Scientist: The target is a DUF982 domain-containing protein from an unclassified Rhizobium, possibly just one domain of it: MTIEPSRPLVPQWAAPISVRIGNGHSELIHGPDEALYYFRHRWPLTDSLALDTARRRCLEARGFDIPCETAKDAVIAAAIEAKILA

The starting design is an 80-residue minibinder: SYERQKLIRRIKRFLRFAKEVLEEAKNPEVKKKLKKLIKEIESVLKEAEDGGSDLNEVKKQLYALQEKFIPIYNEMMEND

What site does it cover?

Colleague: A largely helical patch, where target Leu36, Leu59, Gly63 and the loop residue Phe64 lie among arginines and Asp65. The binder meets it with its first and third helices. All structures and binding outcomes here are computed, with no experiment behind them.

Scientist: Do valine in place of binder Arg13 and glutamine in place of Ile70 bring about stronger binding than the start's?

Colleague: No, predicted binding weakens sharply. Arg13 forms a salt bridge with target Asp65, and Ile70 rests against target Phe64. The variant has no reliable pose; losing either the charge or the hydrophobic contact could be responsible.

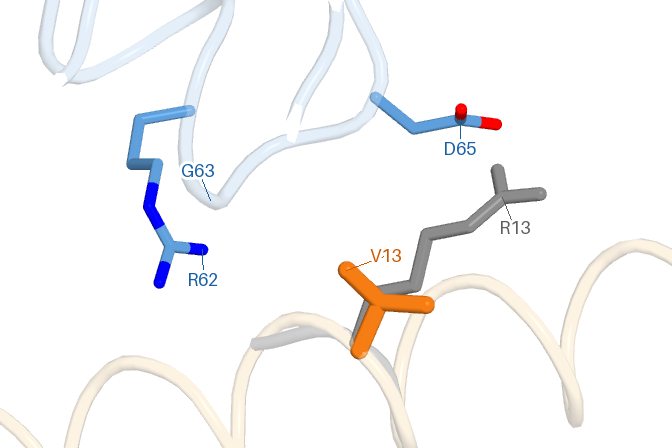
Valine (orange) in place of Arg13 (gray), overlaid on the earlier pose, with target Arg62, Gly63 and Asp65 (blue). These views use one predicted model apiece and draw its polar contacts as dashes; only those that persist from model to model count as bonds in the text.

Scientist: What is the net effect of valine in place of Phe14 and tyrosine in place of Phe17?

Colleague: A large predicted loss in binding. In the incumbent, our best design so far, Phe14 touches target Phe64, while Phe17 covers target Leu59, Arg62 and Gly63. Removing one ring and adding a hydroxyl to the other may spoil that fit, and the variant's placement is uncertain.

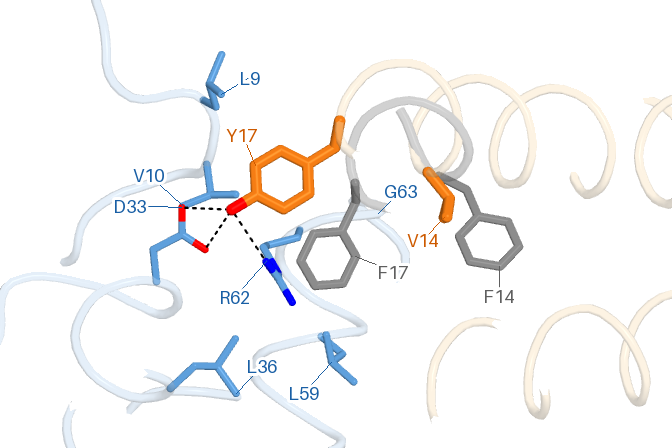
Valine in place of Phe14 and tyrosine in place of Phe17, with target Leu36, Leu59, Arg62 and Gly63.

Scientist: Do tryptophan in place of Phe17 and arginine in place of Tyr73 give better affinity?

Colleague: No, far poorer predicted affinity, with no dependable pose. Tyr73 lies against target Leu36, Arg55 and Leu59, an unpromising place for a positive charge. Tryptophan may also crowd the space Phe17 fills.

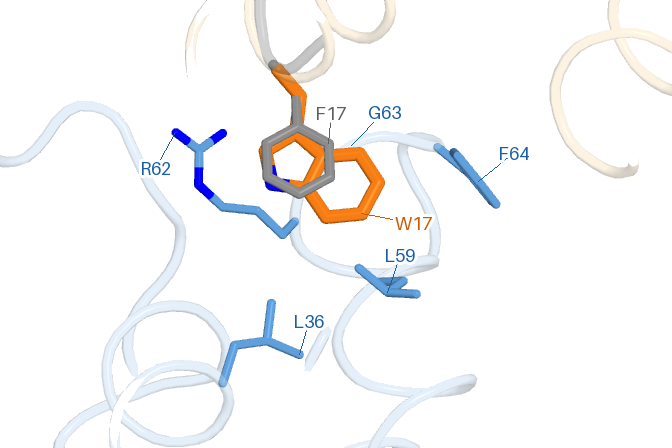
Tryptophan in place of Phe17, overlaid on the earlier pose, with target Leu59, Arg62 and Gly63.

Scientist: Does binding strengthen with tyrosine in place of Phe17 and arginine in place of Phe69?

Colleague: No, modelled binding weakens greatly, and the pose is unresolved. Phe69 helps surround target Phe64, so arginine puts a charge where a nonpolar ring sits. Tyr17 again comes with a second mutation, leaving its own effect unknown.

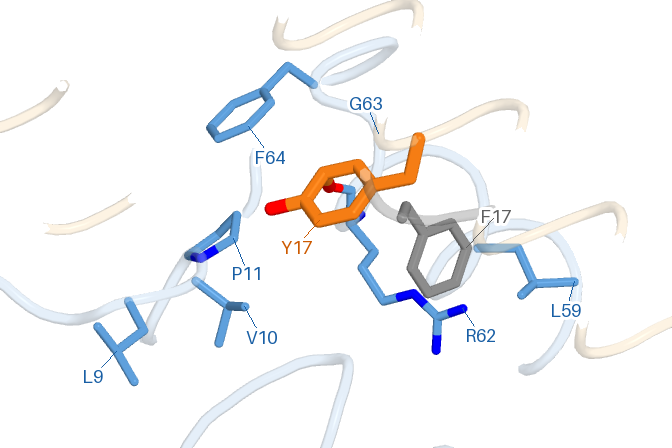
Tyrosine in place of Phe17, with target Leu59, Arg62, Gly63 and Phe64.

Scientist: What is the net effect of leucine in place of both Arg13 and Gln66?

Colleague: A large predicted loss, without a trustworthy pose. Leucine cannot keep Arg13's salt bridge to target Asp65. It might seem suited to Gln66's spot against target Phe64, but this pair cannot tell us.

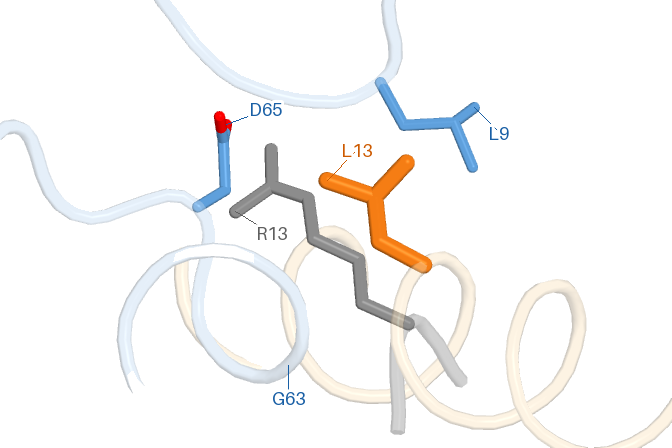
Leucine in place of Arg13, with target Leu9, Gly63 and Asp65.

Scientist: Is affinity better with asparagine in place of Phe17 and serine in place of Met76?

Colleague: No, computed affinity is much poorer, and no clear pose emerges. Small polar side chains probably cannot replace Phe17's broad contact around target Leu59 or Met76's reach to target Arg40.

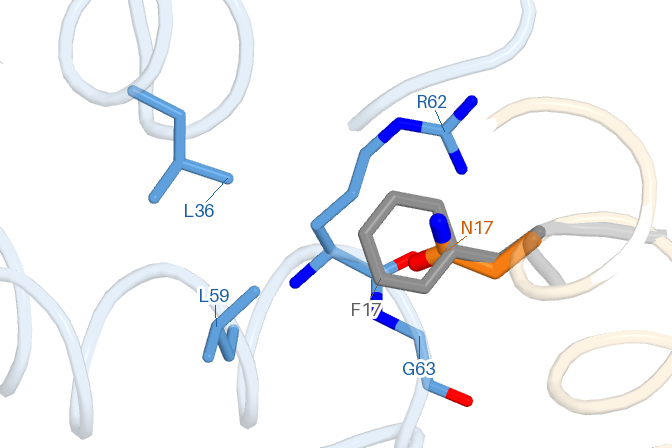
Asparagine in place of Phe17, overlaid on the earlier pose, with target Leu59, Arg62 and Gly63.

Scientist: Do lysine in place of Arg13 and leucine in place of Glu75 bring about stronger binding?

Colleague: Yes, stronger binding is predicted, and this becomes the incumbent. Lysine keeps both the packing and the salt bridge with target Asp65, while position 75 has no lasting target contact either way. Leucine might favor the helix, but the contacts don't explain the gain.

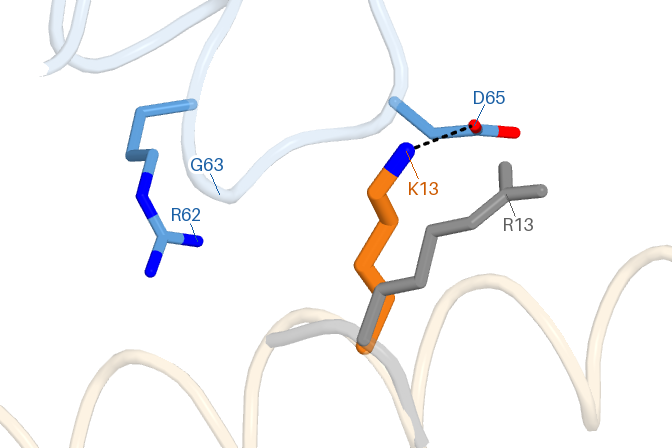
Lysine in place of Arg13, with target Arg62, Gly63 and Asp65.

Scientist: What is the net effect of aspartate in place of Glu24?

Colleague: Essentially none on predicted binding, so the incumbent stays. The shorter acid loses Glu24's salt bridge to target Arg40, suggesting that this pairing contributes little.

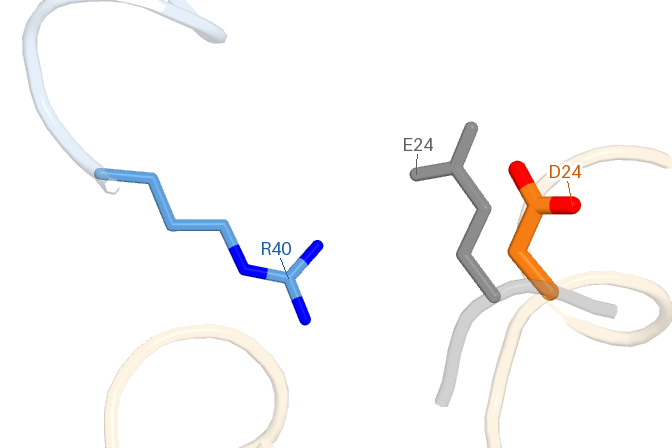
Aspartate in place of Glu24, with target Arg40.

Scientist: Does tyrosine in place of Gln66 give better affinity?

Colleague: No, far poorer predicted affinity. Gln66 leans on target Phe64, and although aromatic rings often pack well together, this variant cannot be placed reliably. The mutation acts alone, but the contacts don't reveal why it hurts.

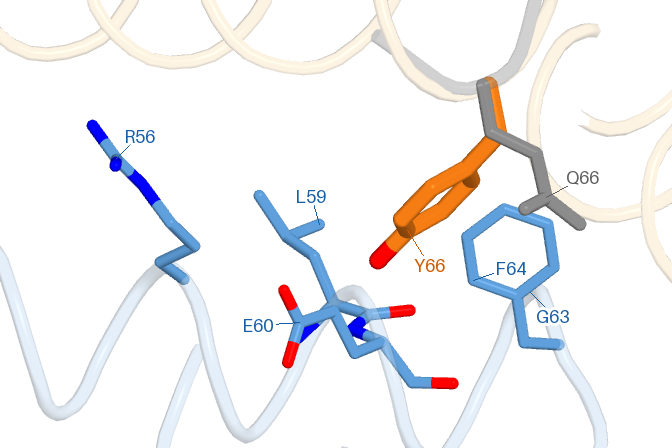
Tyrosine in place of Gln66, with target Leu59, Glu60, Gly63 and Phe64.

Scientist: Does binding strengthen with tryptophan in place of Gln66 and valine in place of Tyr73?

Colleague: No; predicted binding roughly matches the incumbent, which stays. Trp66 reaches beyond target Phe64 to Leu59, Glu60 and Gly63, while Val73 keeps only target Leu59. The pose shifts: binder Lys13 leaves target Asp65 for Gly63 and a hydrogen bond to the Ala61 backbone, and target Phe64 trades binder Phe14 for Leu62. The gains and losses may cancel.

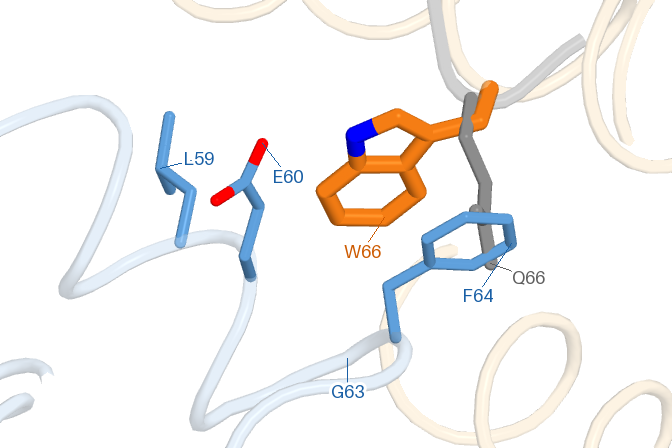
Tryptophan in place of Gln66, with target Leu59, Glu60, Gly63 and Phe64.

Scientist: What is the net effect of aspartate in place of Glu20 and valine in place of Glu67?

Colleague: A large computed loss in binding. Asp20 keeps the salt bridge to target Arg62, but valine removes the one Glu67 makes with target Arg56. Binder Ile70 also loses its packing against that arginine, as does Lys13 against target Asp65. That points toward position 67 without isolating it.

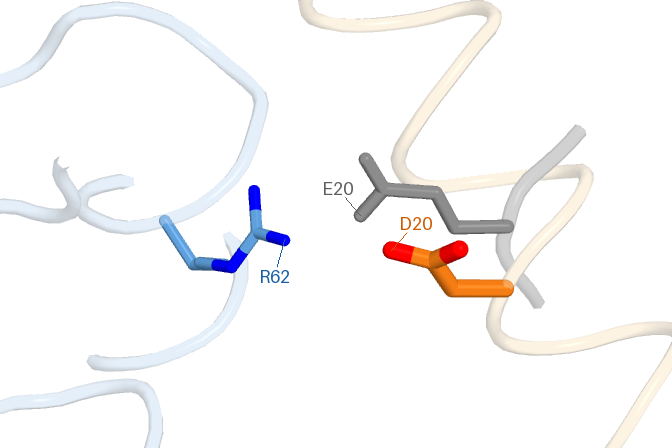
Aspartate in place of Glu20, with target Arg62.

Scientist: Do leucine in place of Glu24 and lysine in place of Glu78 give better affinity?

Colleague: Yes, better predicted affinity, and both carry forward. Leu24 gives up the salt bridge and only grazes target Arg40, again suggesting that bridge is dispensable. Neither residue at 78 consistently meets the target, so the contacts leave the gain unexplained.

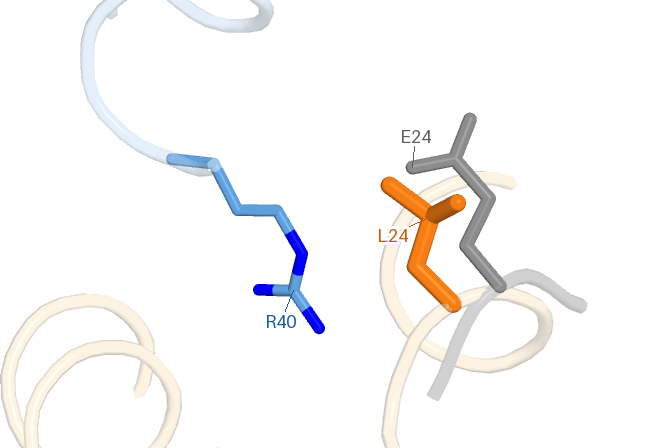
Leucine in place of Glu24, with target Arg40.

Scientist: Do tyrosine in place of Phe14 and histidine in place of Phe69 strengthen binding?

Colleague: No, it is expected to weaken greatly, and the pose is uncertain. Both phenylalanines touch target Phe64. Their replacements are aromatic but more polar, and burying polar atoms without partners may be costly here.

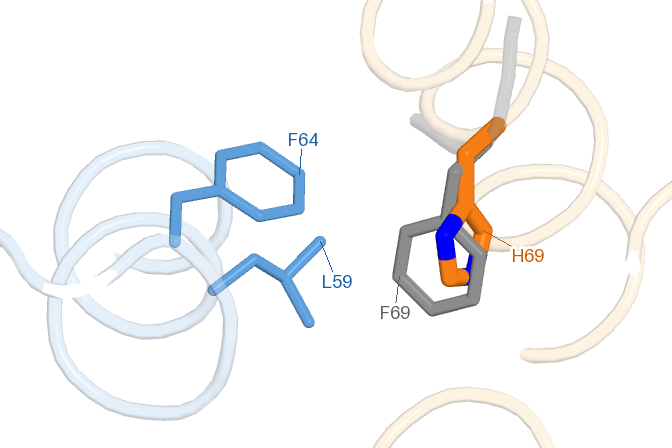
Histidine in place of Phe69, overlaid on the earlier pose, with target Leu59 and Phe64.

Scientist: What is the net effect of tyrosine in place of Phe69 and tryptophan in place of Tyr73?

Colleague: A steep predicted loss, with no settled pose. An extra hydroxyl near target Phe64, or a larger ring against target Leu36, Arg55 and Leu59, may disturb a close fit.

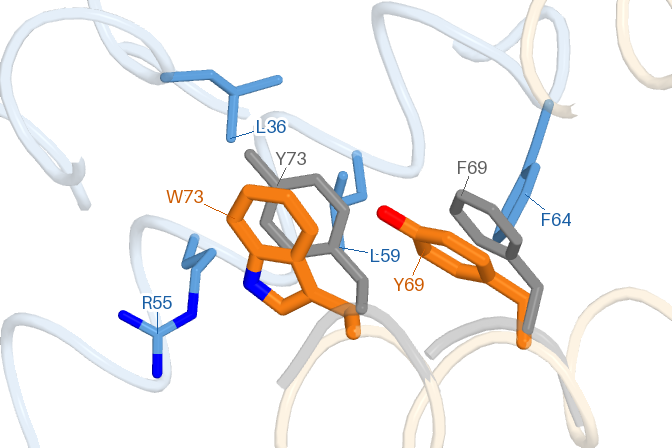
Tyrosine in place of Phe69 and tryptophan in place of Tyr73, overlaid on the earlier pose, with target Leu36, Arg55, Leu59 and Phe64.

Scientist: Is affinity better with aspartate in place of Glu20 and glutamate in place of Ile70?

Colleague: No, modelled affinity is far poorer, and the placement is unreliable. Ile70 nestles against target Arg56 and Phe64. An acid could pair with the arginine but probably suits the ring poorly. Shortening Glu20, the partner of target Arg62, may also contribute.

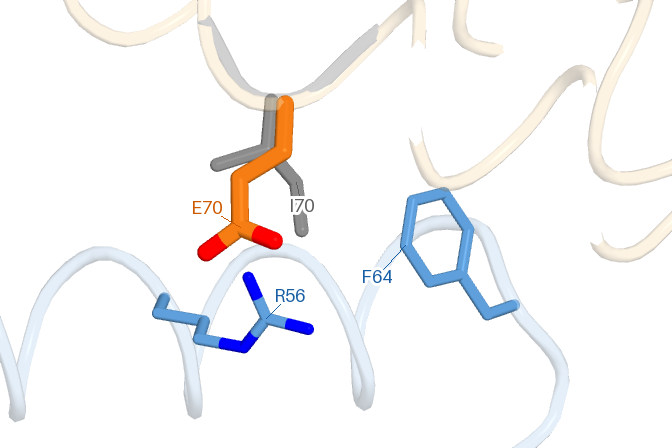
Glutamate in place of Ile70, overlaid on the earlier pose, with target Arg56 and Phe64.

Scientist: Do aspartate in place of Ile70 and leucine in place of Tyr73 bring about stronger binding?

Colleague: No, predicted binding falls sharply, with no convincing pose. This again puts a charge near target Phe64, and leucine may cover target Leu36, Arg55 and Leu59 less fully than tyrosine does.

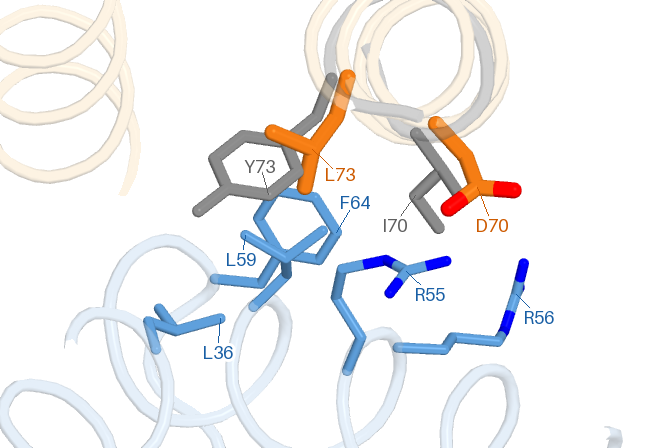
Aspartate in place of Ile70 and leucine in place of Tyr73, overlaid on the earlier pose, with target Leu36, Arg56, Leu59 and Phe64.

Scientist: What is the net effect of valine in place of Met77?

Colleague: A net gain in predicted binding, making this the incumbent. Methionine touches target Arg40 and Arg55; valine keeps only Arg55, while binder Phe69 gains contact with target Leu59. The compact side chain may let the third helix settle more snugly.

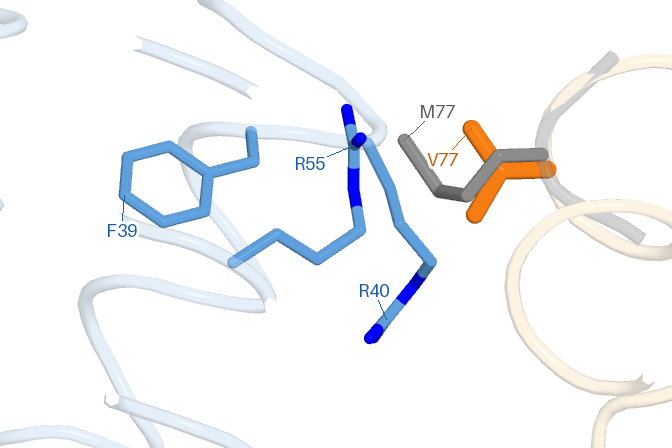
Valine in place of Met77, with target Phe39, Arg40 and Arg55.

Scientist: Do glutamine in place of Phe17 and leucine in place of Glu67 give better affinity?

Colleague: No, much poorer computed affinity, and the pose is in doubt. The variant removes both the ring over target Leu59, Arg62 and Gly63 and the acid paired with target Arg56. Either could matter.

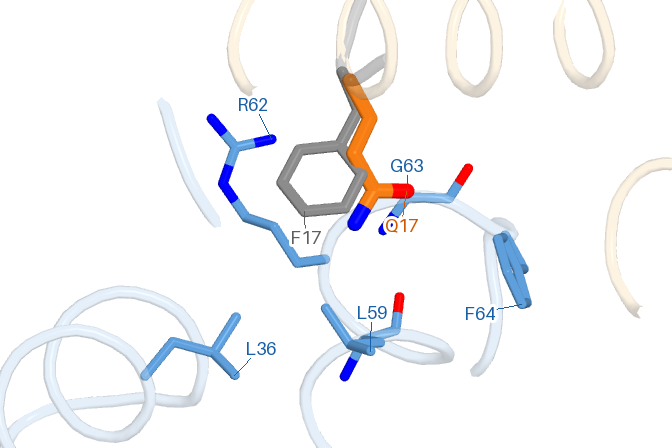
Glutamine in place of Phe17, overlaid on the earlier pose, with target Leu59, Arg62 and Gly63.

Scientist: Does binding strengthen with methionine in place of Lys13 and tryptophan in place of Gln66?

Colleague: No, predicted binding weakens. Met13 touches target Gly63 and Asp65 but cannot form lysine's salt bridge. Trp66 again spans target Leu59, Glu60, Gly63 and Phe64. Binder Arg10 and Leu62 gain contact with Phe64, Arg10 also hydrogen-bonding to its backbone, but binder Phe69 and Ile70 lose it, and Phe69 leaves target Leu59. The new contacts apparently fall short of the old.

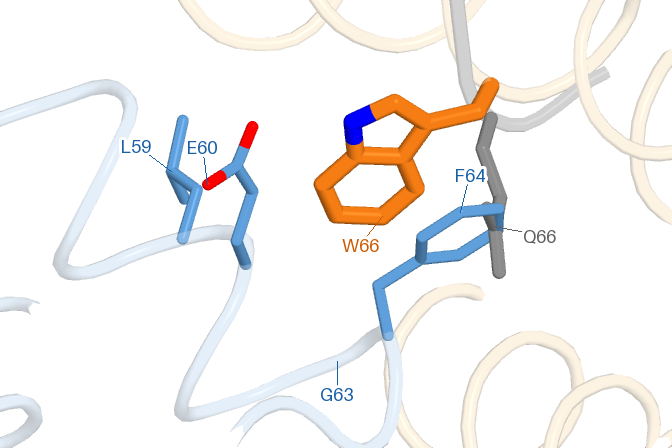
Tryptophan in place of Gln66, with target Leu59, Glu60, Gly63 and Phe64.

Scientist: Which design is best overall?

Colleague: The one carrying Lys13, Leu24, Leu75, Val77 and Lys78, which has a confidently modelled interface and far better predicted binding than the start: SYERQKLIRRIKKFLRFAKEVLELAKNPEVKKKLKKLIKEIESVLKEAEDGGSDLNEVKKQLYALQEKFIPIYNLMVKND

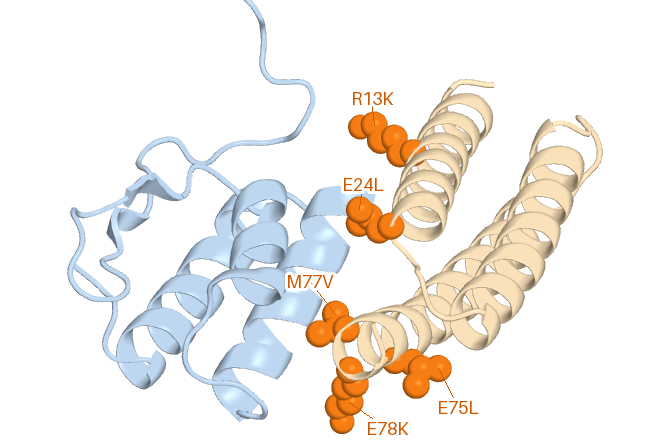
The final complex, with the target pale blue, the binder pale orange and side chains that differ from the start as orange spheres.

Scientist: What does this target want from a binder?

Colleague: The predictions favor a largely hydrophobic center. Binder Phe14, Phe69 and Ile70 join Gln66 around target Phe64, and Phe17 covers target Leu59, Arg62 and Gly63. Tyr73 spans target Leu36, Arg55 and Leu59, with a hydrogen bond to Arg40 in the final design. Compact Val77 is preferred over methionine beside target Arg55.

Around that center they favor complementary charges: a positive residue at binder position 13 for target Asp65, and glutamates at 20 and 67 for target Arg62 and Arg56. An acid at binder position 24 appears unnecessary.

They disfavor tyrosine at 66, and variants that replace the binder's central phenylalanines, put an acid at 70 or remove the charge at 13 or 67. Apart from the tyrosine, those warnings come from paired mutations, so each position's share remains uncertain.